# Nanobody design against an Actinomycetota DUF2203 family protein

The starting design was a 126-residue nanobody that rested its CDR2 loop on the helices of a DUF2203 family protein, while CDR1 reached the strands and N-terminal tail.

Target: MSEEEEKPIRHFSAEEANALLPSVAPLVEELRDAHALMEERQDEVTESIPTNGGGAVHREFREATSRAAKALGGLEELGLVVRDPSSGLVDFPAVREGQEVFLCWRLGEPSVAWFHPPETGFAGREPL

Starting design: QVQLVESGGGLVQAGDSLRLSCAASGRTYIISLMAWFRQAPGKEREFVAAIPRLLIGPYYADSVRGRFTISKDNAKNTVNLRMNSLKSEDTAIYYCAAIRRSAIGQVTDPENYNYWGQGTQVTVSS

Folding the sequences together gives this model.
């Protein structure tokens, strides 16, 4: 696989992004929850006494990693950009006035109501 | 389309520390994992360390575990390799590499990497 053709970027309207939230939110919740468990178990894994085959904490870490990877893969397959698993922050690629931007949504917000240019991120987001 | 640029290489003495940096630019959000590889004269390119962009879990080759630390700064789209207790055997060209999302394969296999930097020389004298 010396050269791989890039997939086209899916661009969303605000209406399309909002319509997708019922599918997106459960994946973002799963990613946040699995990622938090990974972080918690990572400390325990690095502090545990080395033993044959590992223990319950190592198994829980691997299971959480699998859950997080699956949720992340699902969001990426829908065309989203995950920004921060811990807060549940995601972006929808979009075009606004001929310019590429991101529609911004964080877990807990009632709708996709914000956008930002690529260079400013969440901190520079503006209302739609 | 992603570009990777390494920096921080140079000539150091055995036992010294050195820090390499790799800056990614372009559509960096398509990167799932970044890694360092190295190639000594007359040898094949070998895996050094890798770090996923969003998930936890740096990975290290056995030959560097405990001496090298890979870290990331997602805000700056950079990955760093801090190399401590350098040995003459660490002399090589160090390459930054990245796997795009949806790629399949083992992180230690260079054929699975979609993007490569130009390399930075690290020379460890005795």

Numbering is sequential along each chain, and all substitutions were in the binder. CDR2 residues L54, L55 and I56 lay across target side chains including M38, L72 and V82. In CDR1, Y29 met target V81 and F102, and R27 paired with target E100. All structures and effects were computed, and none was measured experimentally.

Mutant 1. R27N and L54G replaced an arginine that touched target I9 and E100, and a leucine that contacted target L72, V82 and P85 and hydrogen-bonded to H35 through its backbone. The pair was predicted to diminish binding sharply. No reliable pose emerged, perhaps because a salt bridge and a hydrophobic anchor went together.

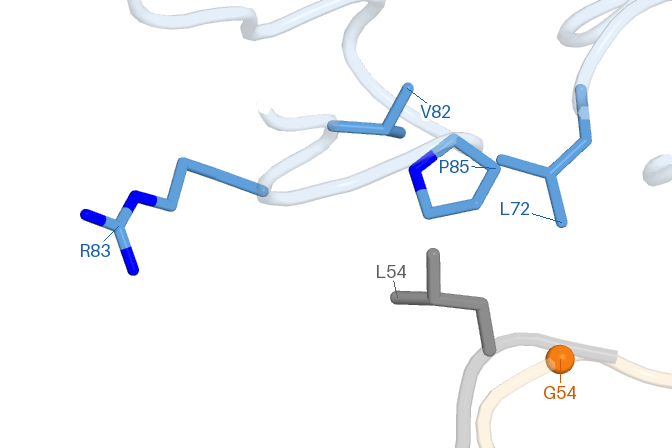
L54G laid onto the earlier design's pose, with the old side chain gray, the new residue orange and target L72, V82, R83 and P85 blue. These views use one predicted model apiece and draw its polar contacts as dashes; a bond that most other predictions lack is treated as absent in the text.

Mutant 2. L55Y changed the leucine against target A68, A69 and L72, and R100Y an arginine that grazed target E6 and K7. The mutant was expected to be a much weaker binder. It could not be placed with confidence; tyrosine may have been too bulky for the leucine's site between helices.

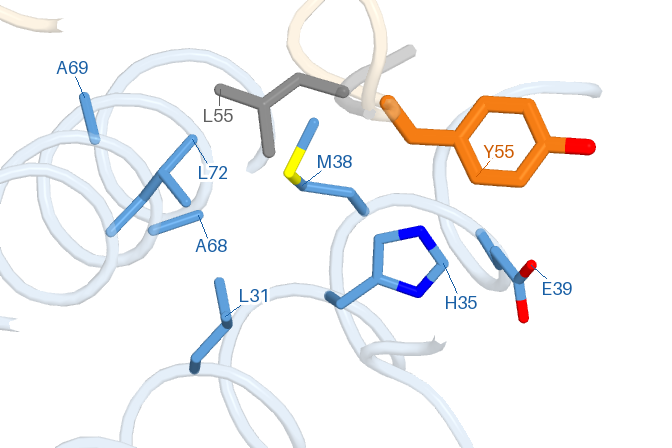
L55Y with target H35, M38, A68, A69 and L72.

Mutant 3. R27L removed the partner of target I9 and E100, while R101N altered a marginal contact with target E76. Predicted binding was about unchanged. L27 made no lasting contact and N101 stayed marginal, but binder R100 gained a salt bridge to target E6 and S102 a hydrogen bond to E76, possibly offsetting the loss.

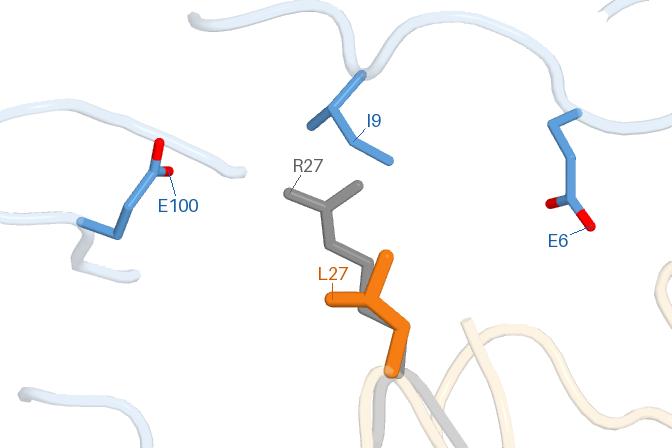
R27L with target E6, I9 and E100.

Mutant 4. I56P replaced the isoleucine on target M38, E39 and Q42, and S102V a CDR3 serine with no steady partner. Together they were predicted to boost binding, and this became the working design. In a shifted pose, P56 lay on target H35, M38 and E39, V102 met A69 and L72, and the binder's G57 backbone hydrogen-bonded to Q42. Added nonpolar contact and a stiffer CDR2 may have outweighed losing R27's salt bridge and L55's contact with target A69.

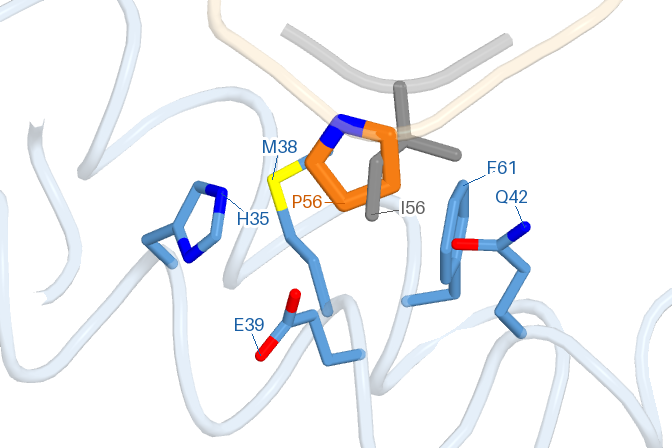
I56P with target H35, M38, E39 and Q42.

Mutant 5. L55Y, at a leucine now touching target M38 and A68, came with T108K, at a threonine off the interface. A large drop in binding was predicted. The pose was uncertain, and the recurrence with a different companion substitution cast suspicion on Y55.

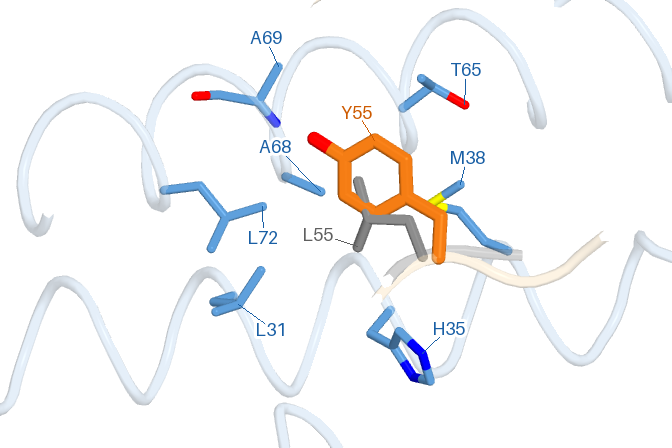
L55Y with target M38, T65, A68 and L72.

Mutant 6. Y29R replaced the ring on target V81 and F102, and L54I rebranched the residue contacting target H35, L72, V82 and P85. A weaker binder was expected. The pose moved: R29 touched target I9 instead, R27 met E6, and I54 kept only V82 and P85. Both substitutions gave up hydrophobic contacts, so either could have been responsible.

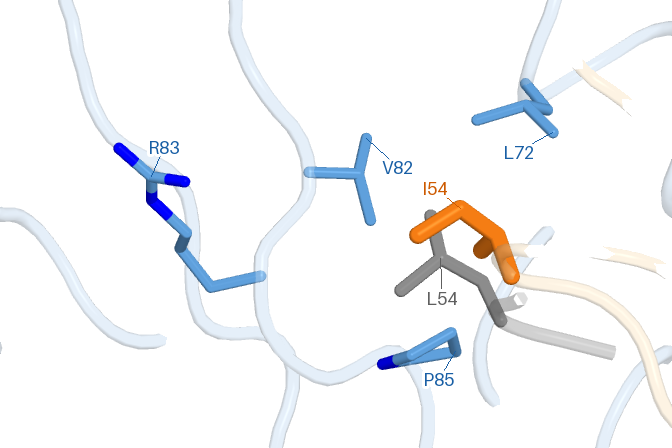
L54I with target L72, V82, R83 and P85.

Mutant 7. L55Y and P56L enlarged neighbours that together covered target H35, M38, E39 and A68. They were predicted to diminish binding greatly. No dependable pose was found, again consistent with crowding by Y55, though it was never tested alone.

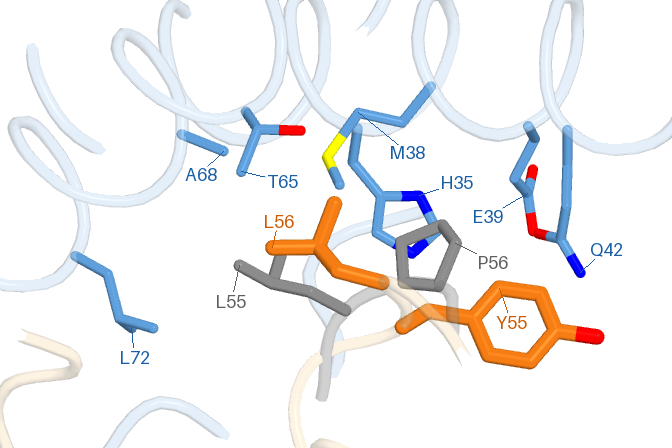
L55Y and P56L laid onto the earlier design's pose, with target H35, M38, E39, A68 and L72.

Mutant 8. R53Y changed an arginine that brushed target V82, and L54Y the leucine on target L72, V82 and P85. This was expected to be a far weaker binder. Its placement was unresolved; adjacent aromatic rings may not have fitted a surface that accommodated leucine.

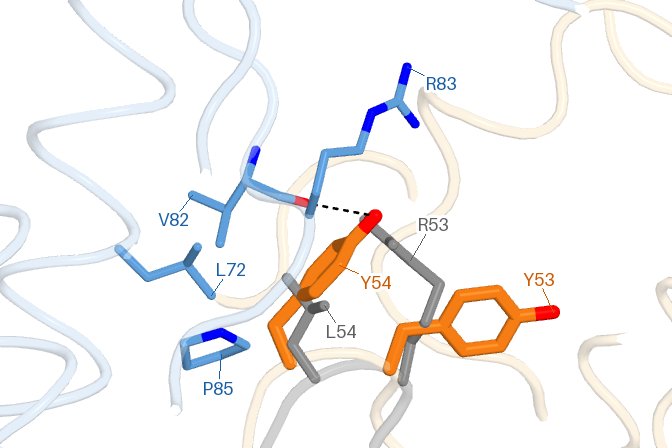
L54Y and R53Y with target L72, V82, R83 and P85.

Mutant 9. R100K altered a faint contact with target E5 and E6, and Q106D a residue without a steady partner. No appreciable change in binding was predicted. K100 kept the positive charge and skimmed target E5, while D106 remained unengaged.

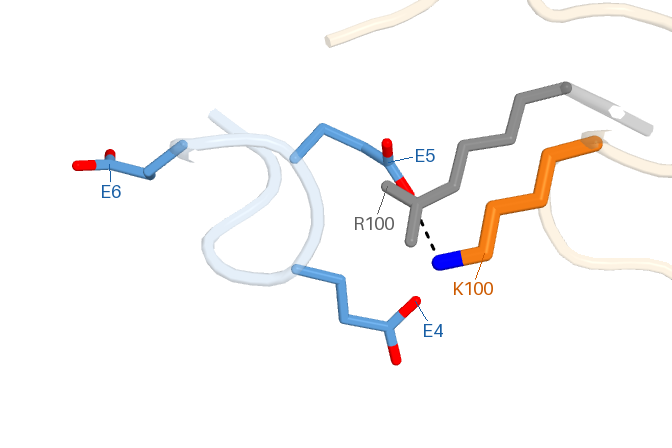
R100K with target E4, E5 and E6.

Mutant 10. G57L added a side chain where the backbone bonded to target Q42, and P58T replaced a proline with no stable contact. The pair was predicted to boost binding greatly and became the working design. The pose shifted, L57 settled against target M38 and F61, and the P56 backbone took over the Q42 bond. Covering that hydrophobic patch was a likely benefit, although T58, still out of contact, may have helped reshape the loop.

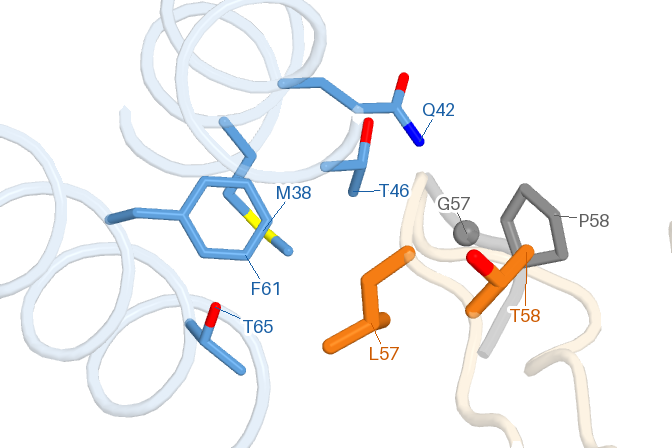
G57L and P58T with target M38, Q42 and F61.

Mutant 11. L57Y changed the leucine on target M38 and F61, and Y115H a tyrosine at the fringe of target E6. A much weaker binder was expected. Y57 kept both partners and H115 had none, so the contacts did not explain so large a loss.

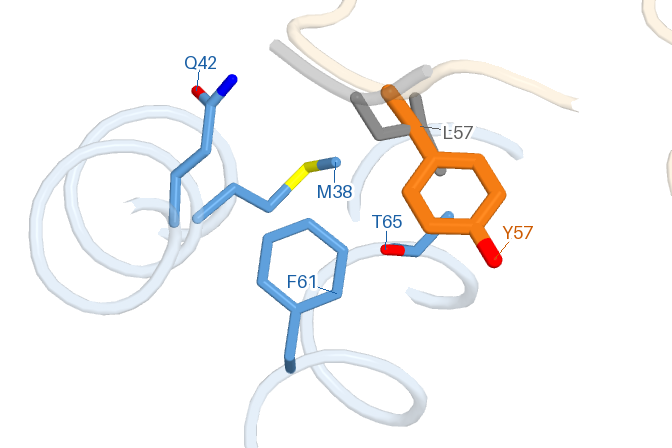
L57Y with target M38, Q42, F61 and T65.

Mutant 12. R53T shortened the arginine near target V82, and L57D put an acid in place of the leucine on target M38 and F61. Binding was predicted to diminish steeply. The model gave no trustworthy pose, plausibly because burying a charge against nonpolar side chains is costly.

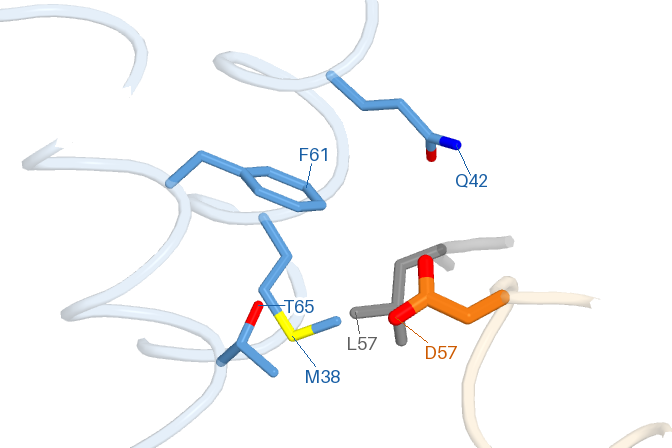
L57D with target M38, Q42, F61 and T65.

Mutant 13. G105E and Q106G changed CDR3 residues that had no steady target contact. The mutant was expected to be a stronger binder and was kept as the working design. Neither new residue engaged the target, but binder V102 gained contact with target G73, and I104 with T65, suggesting an indirect effect on loop shape.

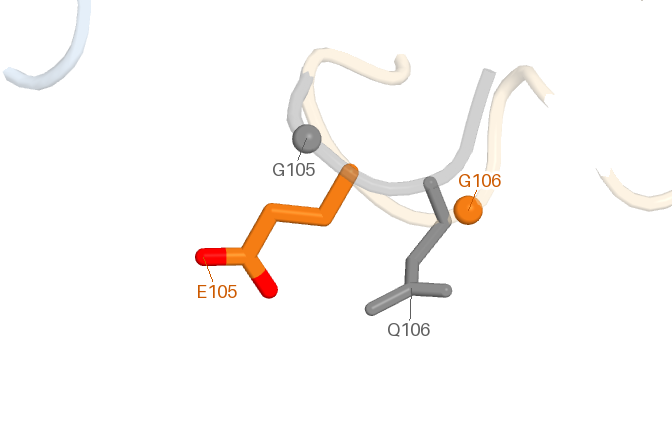
G105E and Q106G, with no target residue close enough to be drawn.

Mutant 14. L33T replaced a noncontacting CDR1 residue, and V102S the valine that touched target A69, L72 and G73 and bonded to E76 through its backbone. These substitutions were predicted to diminish binding. T33 made no contact; S102 added a hydrogen bond to target E76 but lost A69 and G73. The extra bond apparently did not compensate.

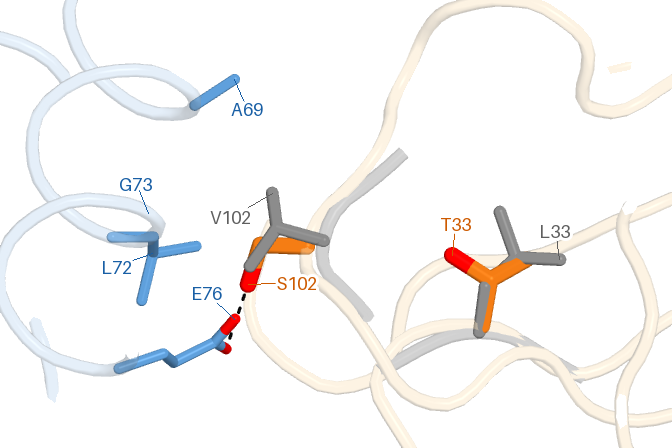
V102S and L33T with target A69, L72, G73 and E76.

Mutant 15. R27F replaced the arginine, by now back on target I9 and E100, and V102N the valine on target A69, L72 and G73. The expected result was a weaker binder. F27 found no partner, and N102 kept only target L72 and the backbone bond to E76. As with serine, a polar side chain seemed to cover this helix less well, though the lost salt bridge may also have mattered.

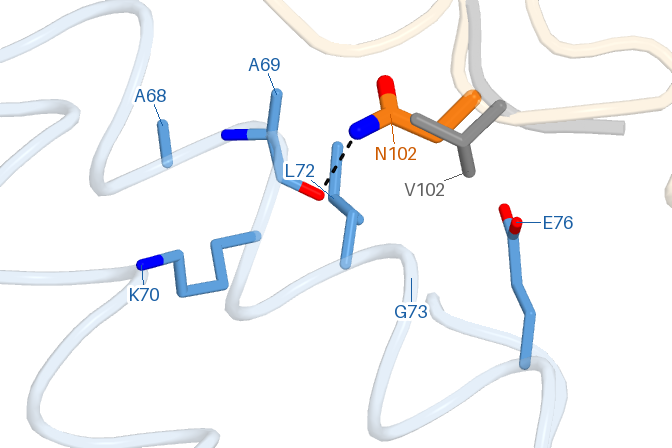
V102N with target A69, L72, G73 and E76.

Mutant 16. I104V trimmed the residue on target T65 and A69, and Y115F removed a hydroxyl from the tyrosine near target E6. Binding was predicted to stay much the same. V104 retained both partners, suggesting that a smaller branched side chain sufficed, and F115 lost only a marginal contact.

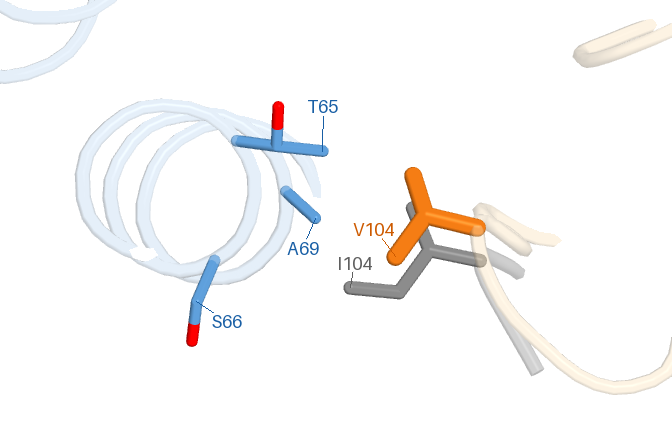
I104V with target T65, S66 and A69.

Mutant 17. R53P replaced the arginine that skimmed target V82, and R100G the one now resting on target E6. The combination was predicted to diminish binding. Neither new residue held a contact, and binder L54 lost target L72, possibly because the neighbouring proline distorted CDR2.

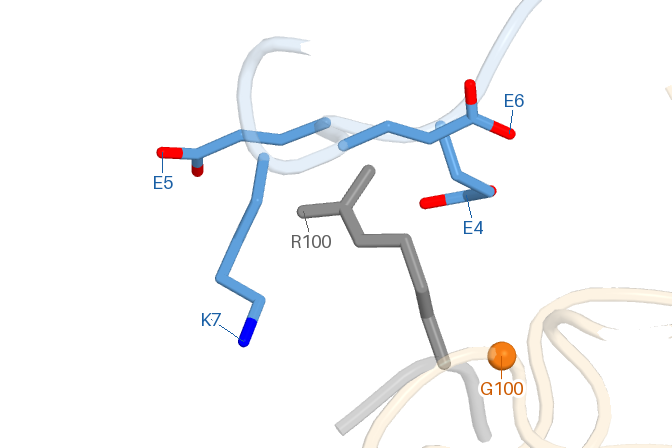
R100G with target E4, E5, E6 and K7.

The best design was mutant 13, carrying I56P, G57L, P58T, S102V, G105E and Q106G. It had a confidently modelled interface and was expected to be a much stronger binder than the starting design.

Final design: QVQLVESGGGLVQAGDSLRLSCAASGRTYIISLMAWFRQAPGKEREFVAAIPRLLPLTYYADSVRGRFTISKDNAKNTVNLRMNSLKSEDTAIYYCAAIRRVAIEGVTDPENYNYWGQGTQVTVSS

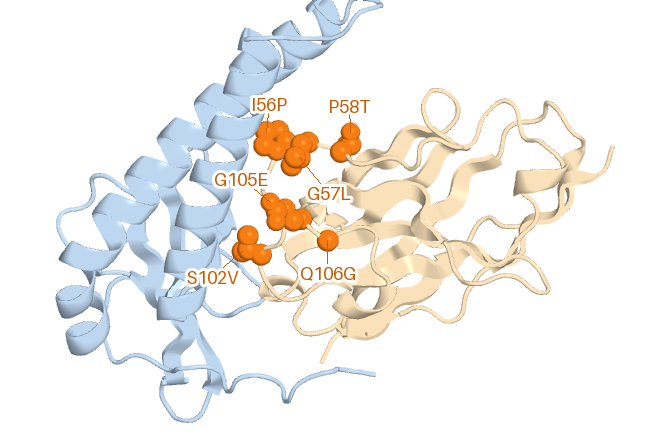
The final complex, with the target pale blue, the binder pale orange and side chains that differ from the start as orange spheres.

Overall, the predictions favored compact hydrophobic side chains along the target's helices. CDR2 carried the core: L54 on target L72, V82 and P85; L55 on M38, A68 and L72; P56 on H35, M38 and E39; and L57 on M38 and F61. Backbone hydrogen bonds to target H35 and Q42 accompanied this packing. CDR3 extended it with valine at 102 and isoleucine or valine at 104, while Y29 covered target V81 and F102.

At the edges, binder R27 paired with target E100, and R101 with E4 and E77 despite the nearby positive K7, though a mutant lacking both arginines held its predicted binding. The predictions disfavored tyrosine at binder positions 54, 55 and 57, glycine or isoleucine at 54, aspartate at 57, arginine at 29 and polar residues at 102. Because substitutions came in pairs, each of these preferences remained an inference.